# Shaping a nanobody against a helical patch on a DNA-binding protein

The target is a DNA-binding protein, or possibly one domain of it. The nanobody sits on a helical surface formed mostly by the target's C-terminal stretch.

Target sequence: MKQRKIPLRKSVVSGEMKPKKEMVRITRSKEGEVSIDPTGKMPGRGAYVSLEPEEVQQAWDKKILDRVLETTLTDEFYQELLDYVTHQKARKELFGK

Starting nanobody: QVQLVESGGGLVQAGGSLRLSCAASGFTFSRNPMGWYRQAPGKQRELVAAISDGGETNYADFVEGRFTISRGNAKNTVYLQMNSLSVEDTAVYYCATYVRPPGGPGEWYWGQGTQVTVSS

The two are predicted to dock like this:
């Protein structure tokens, strides 16, 4: 018997459903502050992207997160997210987590 | 441009030791995890050891405590101290990292490799 109880989330970029642990959450607080949410537990409106730097680049090019979170994200924030996802991808491949 | 250059390989008798070095340039070394891989003839390349930017380490099971990965951020260099070597450790050893240069796609970067040959 094999049973999967891993919560899934949809990428706002690709539309793919993936395990939450393989994704990155971005939040907008009710005060309007946008941040990367490493735990997935920060309050506010959230959006998920895959742990793939090219997906983040596509989101940046098309301003997908601005639309989904209904606010303007700075180029500095998109760069920070890209750096974060790149680092986390490398870490997952080298450390398995 | 990203560049990784391994050194320190050679011929060593079983039970001996070698210290490998990997000099890195073209990216922010201190902010990137680094890995050592090896590939023996006719085998797939496999992870040997990894070290995070914060110093956390990961070792393959076959290392069995014999190897130590370390990094010198001031010298942009990652090291692999290999002790108690056996013939099964004979391979080309590569250092690697995943880096995304500005405006480009993320890629794994590899050095040219350094040969380690363990004789009985």
């Amino acid at each position: 018997m094999k049973q999967r109880k891993i919560p899934l989330r949809k990428s706002v970029v690709s539309g793919e459903m993936k395990p939450k642990k393989e994704m990155v959450r971005i939040t907008r607080s009710k005060e309007g502050e946008v941040s990367i949410d490493p735990t997935g537990k920060m309050p506010g409106r959230g959006a998920y992207v895959s742990l793939e730097p090219e997906e983040v680049q596509q989101a940046w090019d098309k301003k997908i997160l601005d639309r989904v979170l209904e606010t303007t994200l700075t180029d500095e924030f998109y760069q920070e997210l890209l750096d974060y996802v790149t680092h986390q991808k490398a870490r997952k491949e080298l450390f398995g987590k | 441009q990203v560049q990784l250059v391994e050194s320190g390989g050679g011929l060593v008798q079983a039970g001996g030791s070698l210290r490998l070095s990997c000099a890195a340039s073209g990216f922010t070394f201190s902010r990137n995890p680094m890995g050592w891989y090896r590939q023996a003839p006719g085998k797939q390349r496999e992870l040997v050891a990894a070290i995070s930017d914060g110093g956390e380490t990961n070792y393959a099971d076959f290392v069995e405590g014999r190897f130590t990965i370390s990094r010198g951020n001031a010298k942009n260099t990652v090291y692999l101290q290999m002790n108690s070597l056996s013939v099964e450790d004979t391979a080309v050893y590569y250092c690697a990292t995943y880096v995304r240069p500005p405006g480009g796609p993320g890629e794994w970067y590899w050095g040219q490799g350094t040969q380690v040959t363990v004789s009985s």

Every structure here, and every gain, loss or lack of change, is computed rather than measured. Numbering runs sequentially along each chain and follows no antibody scheme. Each mutant is built on and compared with the baseline, meaning the best design so far. Residues belong to the nanobody unless marked as the target's.

## CDR2 and CDR3 along the helix

The first mutant is N58->K + W108->R. In CDR2, N58 hydrogen-bonds to the backbone of target L94 and rests against target F95, while W108 in CDR3 covers target E93 and L94. The pair is predicted to be very damaging, and no reliable binding arrangement emerges. Long cationic side chains may suit this largely greasy patch poorly, though either swap could be responsible.

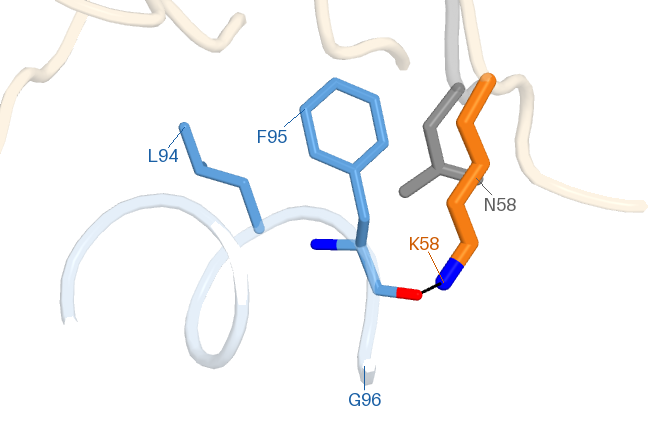
N58->K beside target L94, F95 and G96, with the old side chain gray, the new one orange and target residues blue. Here and below, any dashes link polar atoms that lie close in one sampled model; the text goes by what most predictions agree on, which may be fewer bonds.

Next comes D53->E + Y98->D + R100->K. D53 hydrogen-bonds to target H87, and Y98 lies across target P53, T86, K89 and A90. R100 forms a salt bridge with target E54, hydrogen-bonds to target Q57 and touches target L82 and T86. This set is expected to hurt badly, leaving the placement uncertain. Two swaps are conservative, so trading the broad Y98 ring for a small carboxylate is the likeliest culprit.

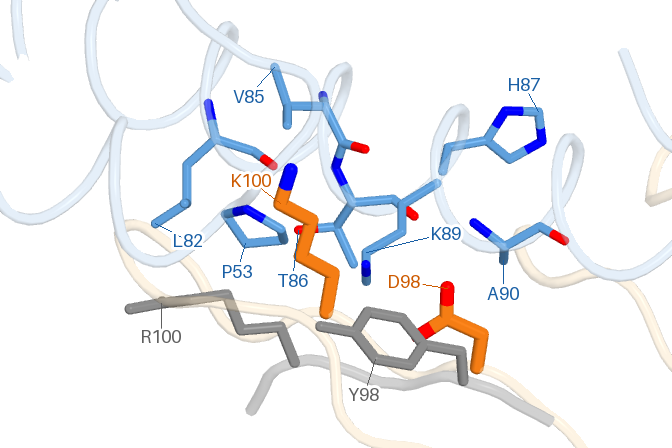
Y98->D and R100->K overlaid on the baseline pose, near target P53, L82, T86, K89 and A90.

In M34->F + A50->W + D53->T, the original M34 grazes target L94, A50 sits against target L94 and F95, and D53 bonds to target H87. The combination is predicted to be severely damaging, with no dependable complex to inspect. Tryptophan may overfill the space that alanine occupies, but its effect is not isolated.

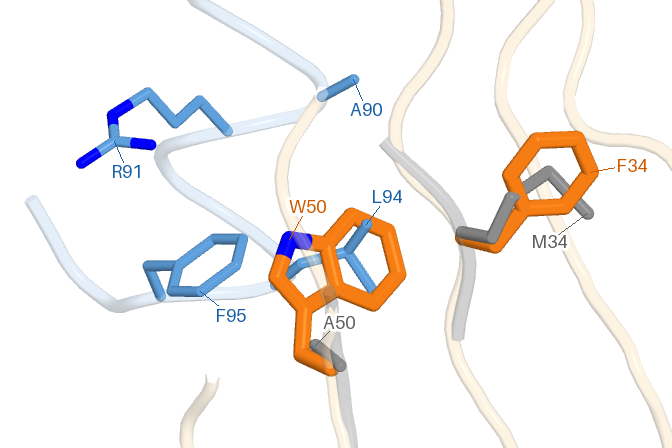
A50->W and M34->F overlaid on the baseline pose, near target A90, R91, L94 and F95.

## Loop contacts around target L94 and E54

P33->W changes a CDR1 proline that touches target A90 and L94. On its own, this swap is expected to hurt greatly. No trustworthy contacts come out of it, but one possibility is that the bulky fused ring cannot fit against the helix.

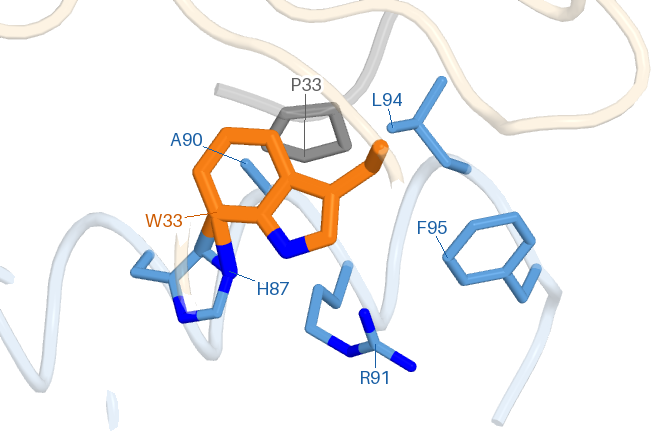
P33->W with target H87, A90, R91, L94 and F95.

N58->Y replaces the amide that bonds to the backbone of target L94 and leans on target F95. It is predicted to be highly damaging, and the nanobody finds no clear position. Tyrosine probably cannot reproduce the short-reach hydrogen bond, however appealing a ring beside phenylalanine might look.

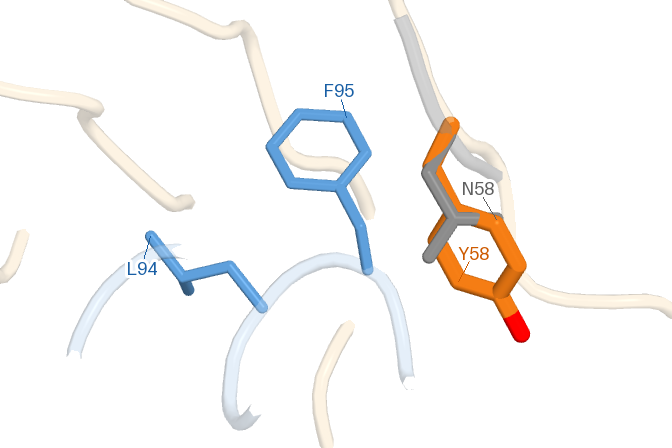
N58->Y overlaid on the baseline pose, beside target L94 and F95.

With G106->Q, a side chain appears on a CDR3 glycine whose backbone hydrogen-bonds to target E54. The swap is expected to hurt substantially. The binding geometry becomes uncertain, perhaps because glutamine is too long for the gap between loop and target.

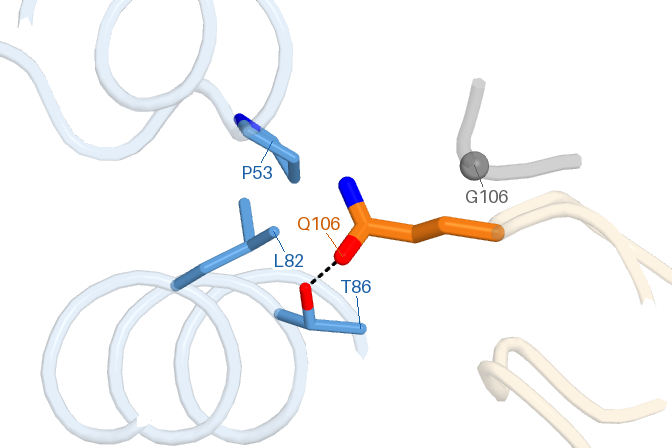
G106->Q with target P53, L82 and T86.

P33->G + G35->L + G106->R alters the proline on target A90 and L94, a glycine that brushes target L94, and the glycine bonded to target E54. Together they are predicted to be very damaging and yield no convincing complex. A looser CDR1 or crowding at either former glycine could explain it.

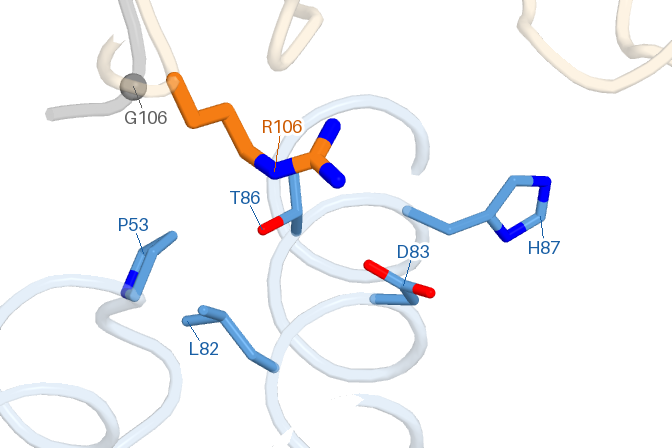
G106->R overlaid on the baseline pose, near target P53, L82, D83, T86 and H87.

## The CDR3 loop and its neighbors in CDR1 and CDR2

Consider M34->L + S52->I + R100->I. M34 has only a glancing contact with target L94, S52 meets target F95, and R100 makes polar links to target E54 and Q57. This mutant is expected to hurt sharply, and its contacts cannot be assigned reliably. Isoleucine cannot supply arginine's polar bonds, and its branching may also crowd position 52.

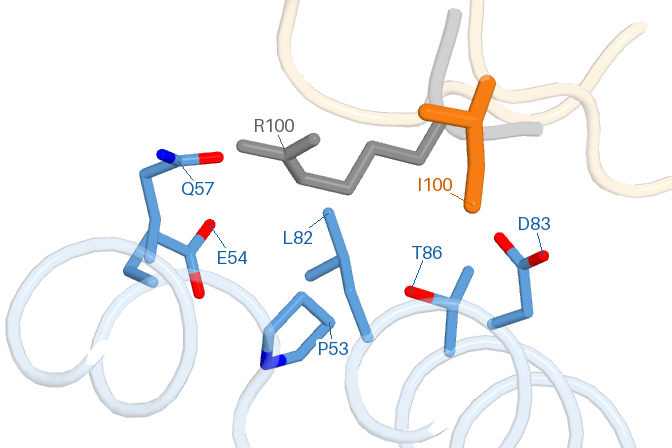
R100->I with target E54, Q57, L82, D83 and T86.

D53->T + R100->L + P105->Y changes the aspartate on target H87, the same arginine, and a proline that skims target E54. The result is predicted to be strongly damaging, with no settled binding mode. Disrupting polar contacts in two loops at once is a plausible cause, although the new tyrosine could contribute.

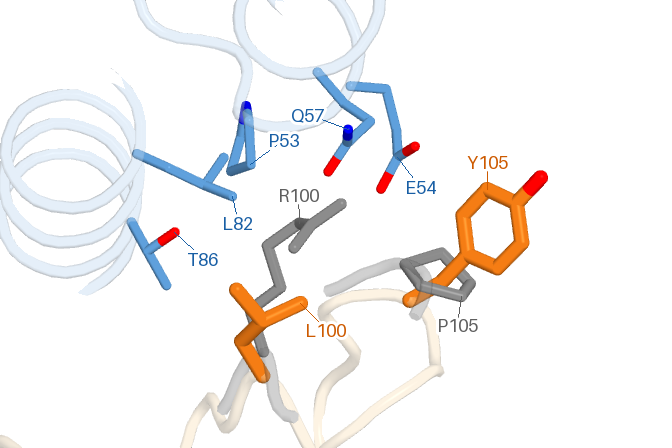
R100->L and P105->Y overlaid on the baseline pose, near target P53, E54, Q57, L82 and T86.

In R31->K + P33->Y + P101->L, R31 just reaches target H87, P33 touches target A90 and L94, and P101 has no lasting contact. This trio is expected to help greatly, and all three swaps enter the baseline.

Y33 now spreads over target H87, A90, R91, L94 and F95 and hydrogen-bonds to target R91. K31 remains marginal, L101 still has no steady partner, and R100 loses its salt bridge to target E54. The contacts point to Y33 as the main contributor, though no mutant tests it alone. Given the tryptophan result, size seems insufficient, and a single ring with a hydroxyl at its tip may be what fits.

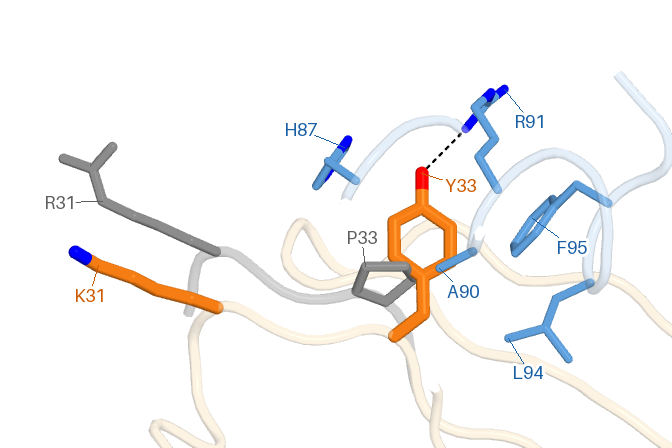
P33->Y and R31->K with target H87, A90, R91, L94 and F95.

R100->G + P105->L + W108->S follows. In this baseline, R100 pairs with target D83, hydrogen-bonds to target T86 and touches target L82. P105 rests on target E54, and W108 on target E93 and L94. The swaps are predicted to be heavily damaging.

The nanobody shifts, and G100 has no stable contact. L105 meets target V24, L51 and Y84 and makes a backbone hydrogen bond with target P38. S108 touches target Y84 and bonds to target H87 and Q88. Meanwhile, Y33 and D53 lose their respective packing and hydrogen bond with target H87, and Y37 leaves target L94. Removing two large side chains probably unseats the original arrangement, and the new contacts apparently do not compensate.

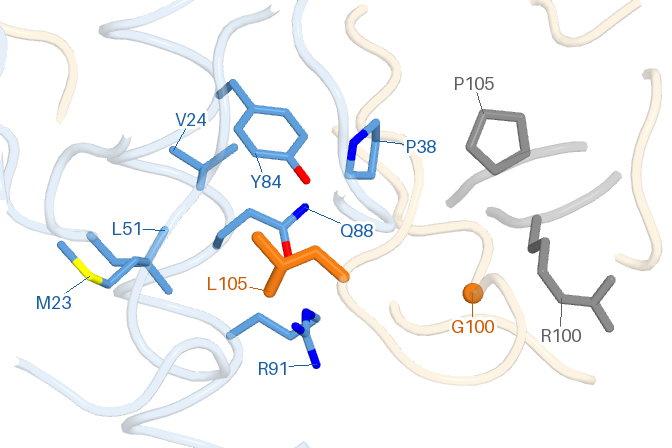
P105->L and R100->G with the baseline nanobody laid onto the mutant's pose, near target V24, P38, L51 and Y84.

V99->T changes a CDR3 valine with no persistent target contact. It is predicted to be advantageous and is carried forward. T99 only grazes target T86, so the contacts do not really explain the gain.

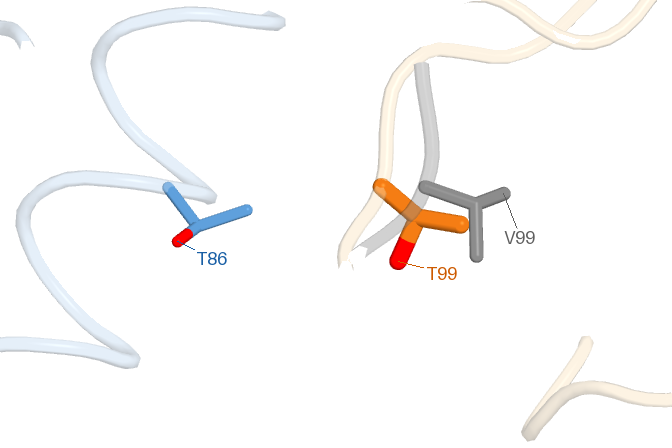
V99->T beside target T86.

## The helix face around target T86 and A90

A50->Y + Y98->H alters the alanine against target L94 and F95 and the ring spanning target P53, T86, K89 and A90. The pair is expected to hurt considerably, leaving no credible placement. Tyrosine may be too large at 50, as suspected for tryptophan, while histidine may cover too little at 98.

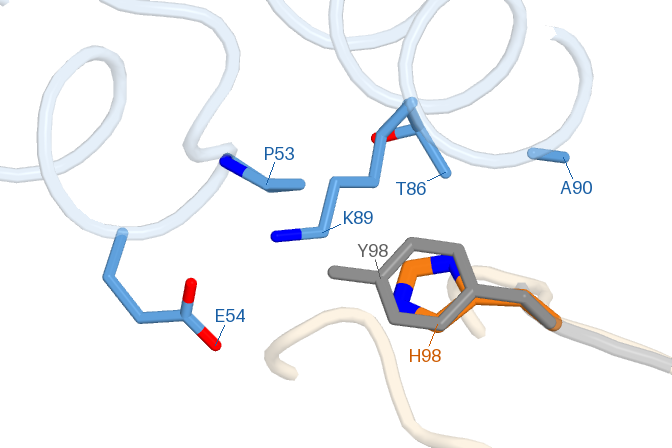
Y98->H overlaid on the baseline pose, near target P53, T86, K89 and A90.

Y33->S + N58->V replaces the ring bonded to target R91 and the amide bonded to the backbone of target L94. These swaps are predicted to be severely damaging, and the complex is poorly defined. Both could matter, since serine lacks tyrosine's surface and a valine side chain cannot hydrogen-bond.

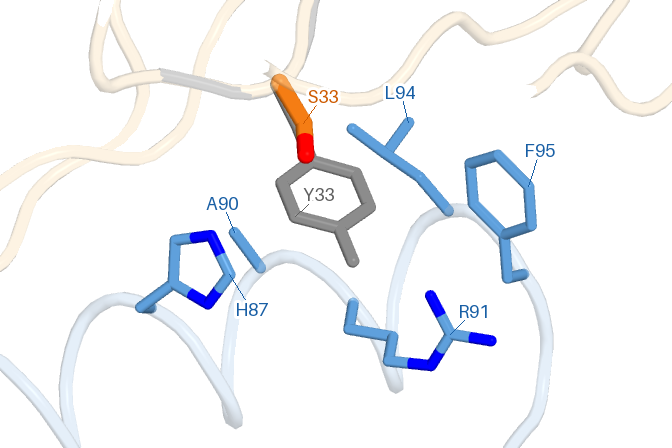
Y33->S overlaid on the baseline pose, near target H87, A90, R91, L94 and F95.

Y98->E changes only the tyrosine lying on target P53, T86, K89 and A90. It is expected to hurt badly, with no reliable new contacts to describe. Although target K89 offers a positive charge, this spot seems to need the ring's packing, and nearby target E54 and E93 may repel an acid.

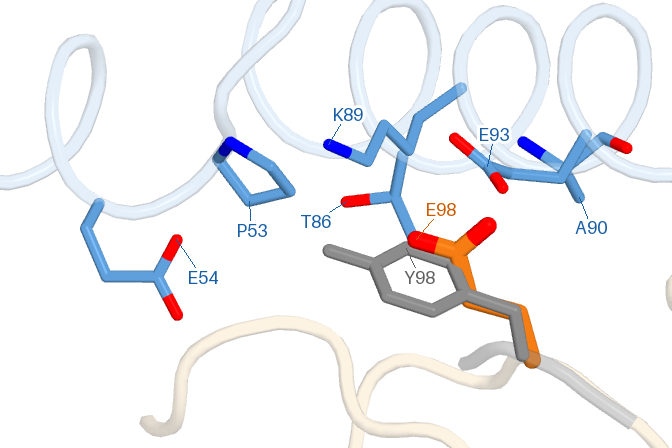
Y98->E overlaid on the baseline pose, near target P53, E54, T86, K89, A90 and E93.

G104->H + G106->A replaces two CDR3 glycines. G104 has no steady partner, while the G106 backbone bonds to target E54. The pair is expected to help, and both swaps join the baseline.

A106 nestles against target P53 and T86 in place of that hydrogen bond, H104 makes no lasting contact, and the salt bridge from R100 to target D83, seen in an earlier baseline, returns. A methyl group may fill a gap too tight for glutamine or arginine. Losing two glycines could also stiffen the loop, so the credit stays with the pair.

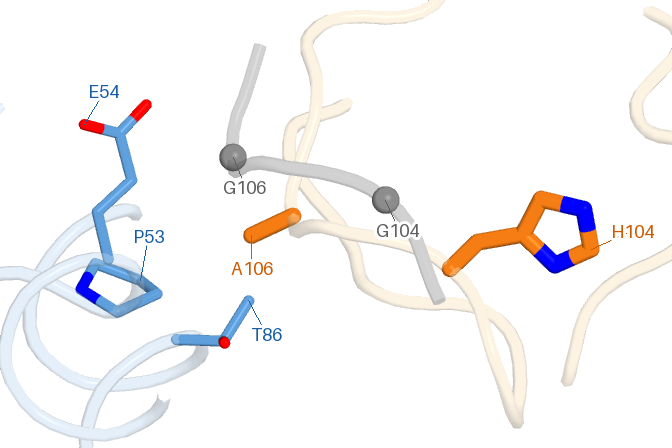
G106->A and G104->H with target P53, E54 and T86.

In S52->L + Y98->W + T99->H, S52 touches target F95, Y98 covers target P53, T86, K89 and A90, and T99 brushes target T86. The mutant is predicted to be very damaging and has no well-defined binding position. All three side chains grow, which suggests crowding without showing where.

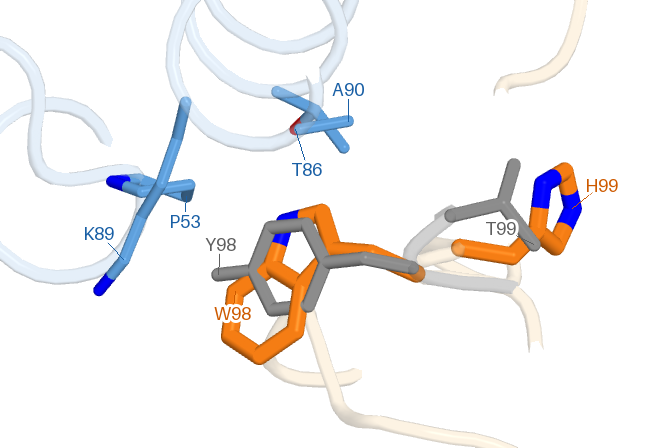
Y98->W and T99->H overlaid on the baseline pose, near target P53, T86, K89 and A90.

## The whole interface

The best design carries R31->K + P33->Y + V99->T + P101->L + G104->H + G106->A. Together these swaps are predicted to be highly advantageous relative to the start, and the interface is modelled with confidence.

Final nanobody: QVQLVESGGGLVQAGGSLRLSCAASGFTFSKNYMGWYRQAPGKQRELVAAISDGGETNYADFVEGRFTISRGNAKNTVYLQMNSLSVEDTAVYYCATYTRLPGHPAEWYWGQGTQVTVSS

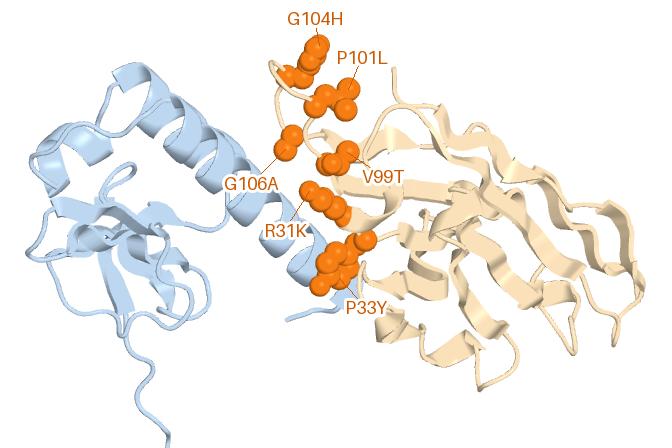
The final complex, with the target pale blue, the nanobody pale orange and side chains that differ from the start as orange spheres.

The predictions favor a close-fitting, largely nonpolar surface around target L94 and F95, supplied by Y33, A50, W108 and framework residues Y37 and L47, with S52 and E56 also meeting target F95. Tyrosines at 33 and 98 cover the helix around target A90. Polar contacts come from D53 to target H87, Y33 to target R91, N58 to the backbone of target L94, and R100 to target D83. Near target T86, the favored design has modest side chains, threonine at 99 and alanine at 106.

The clearest things to avoid, each predicted to be very damaging as a single swap, are tryptophan at 33, tyrosine at 58, glutamate at 98 and glutamine at 106. The predictions also lean against enlarging 50 or 52 and against replacing D53, R100 or W108, though that evidence comes only from combined swaps.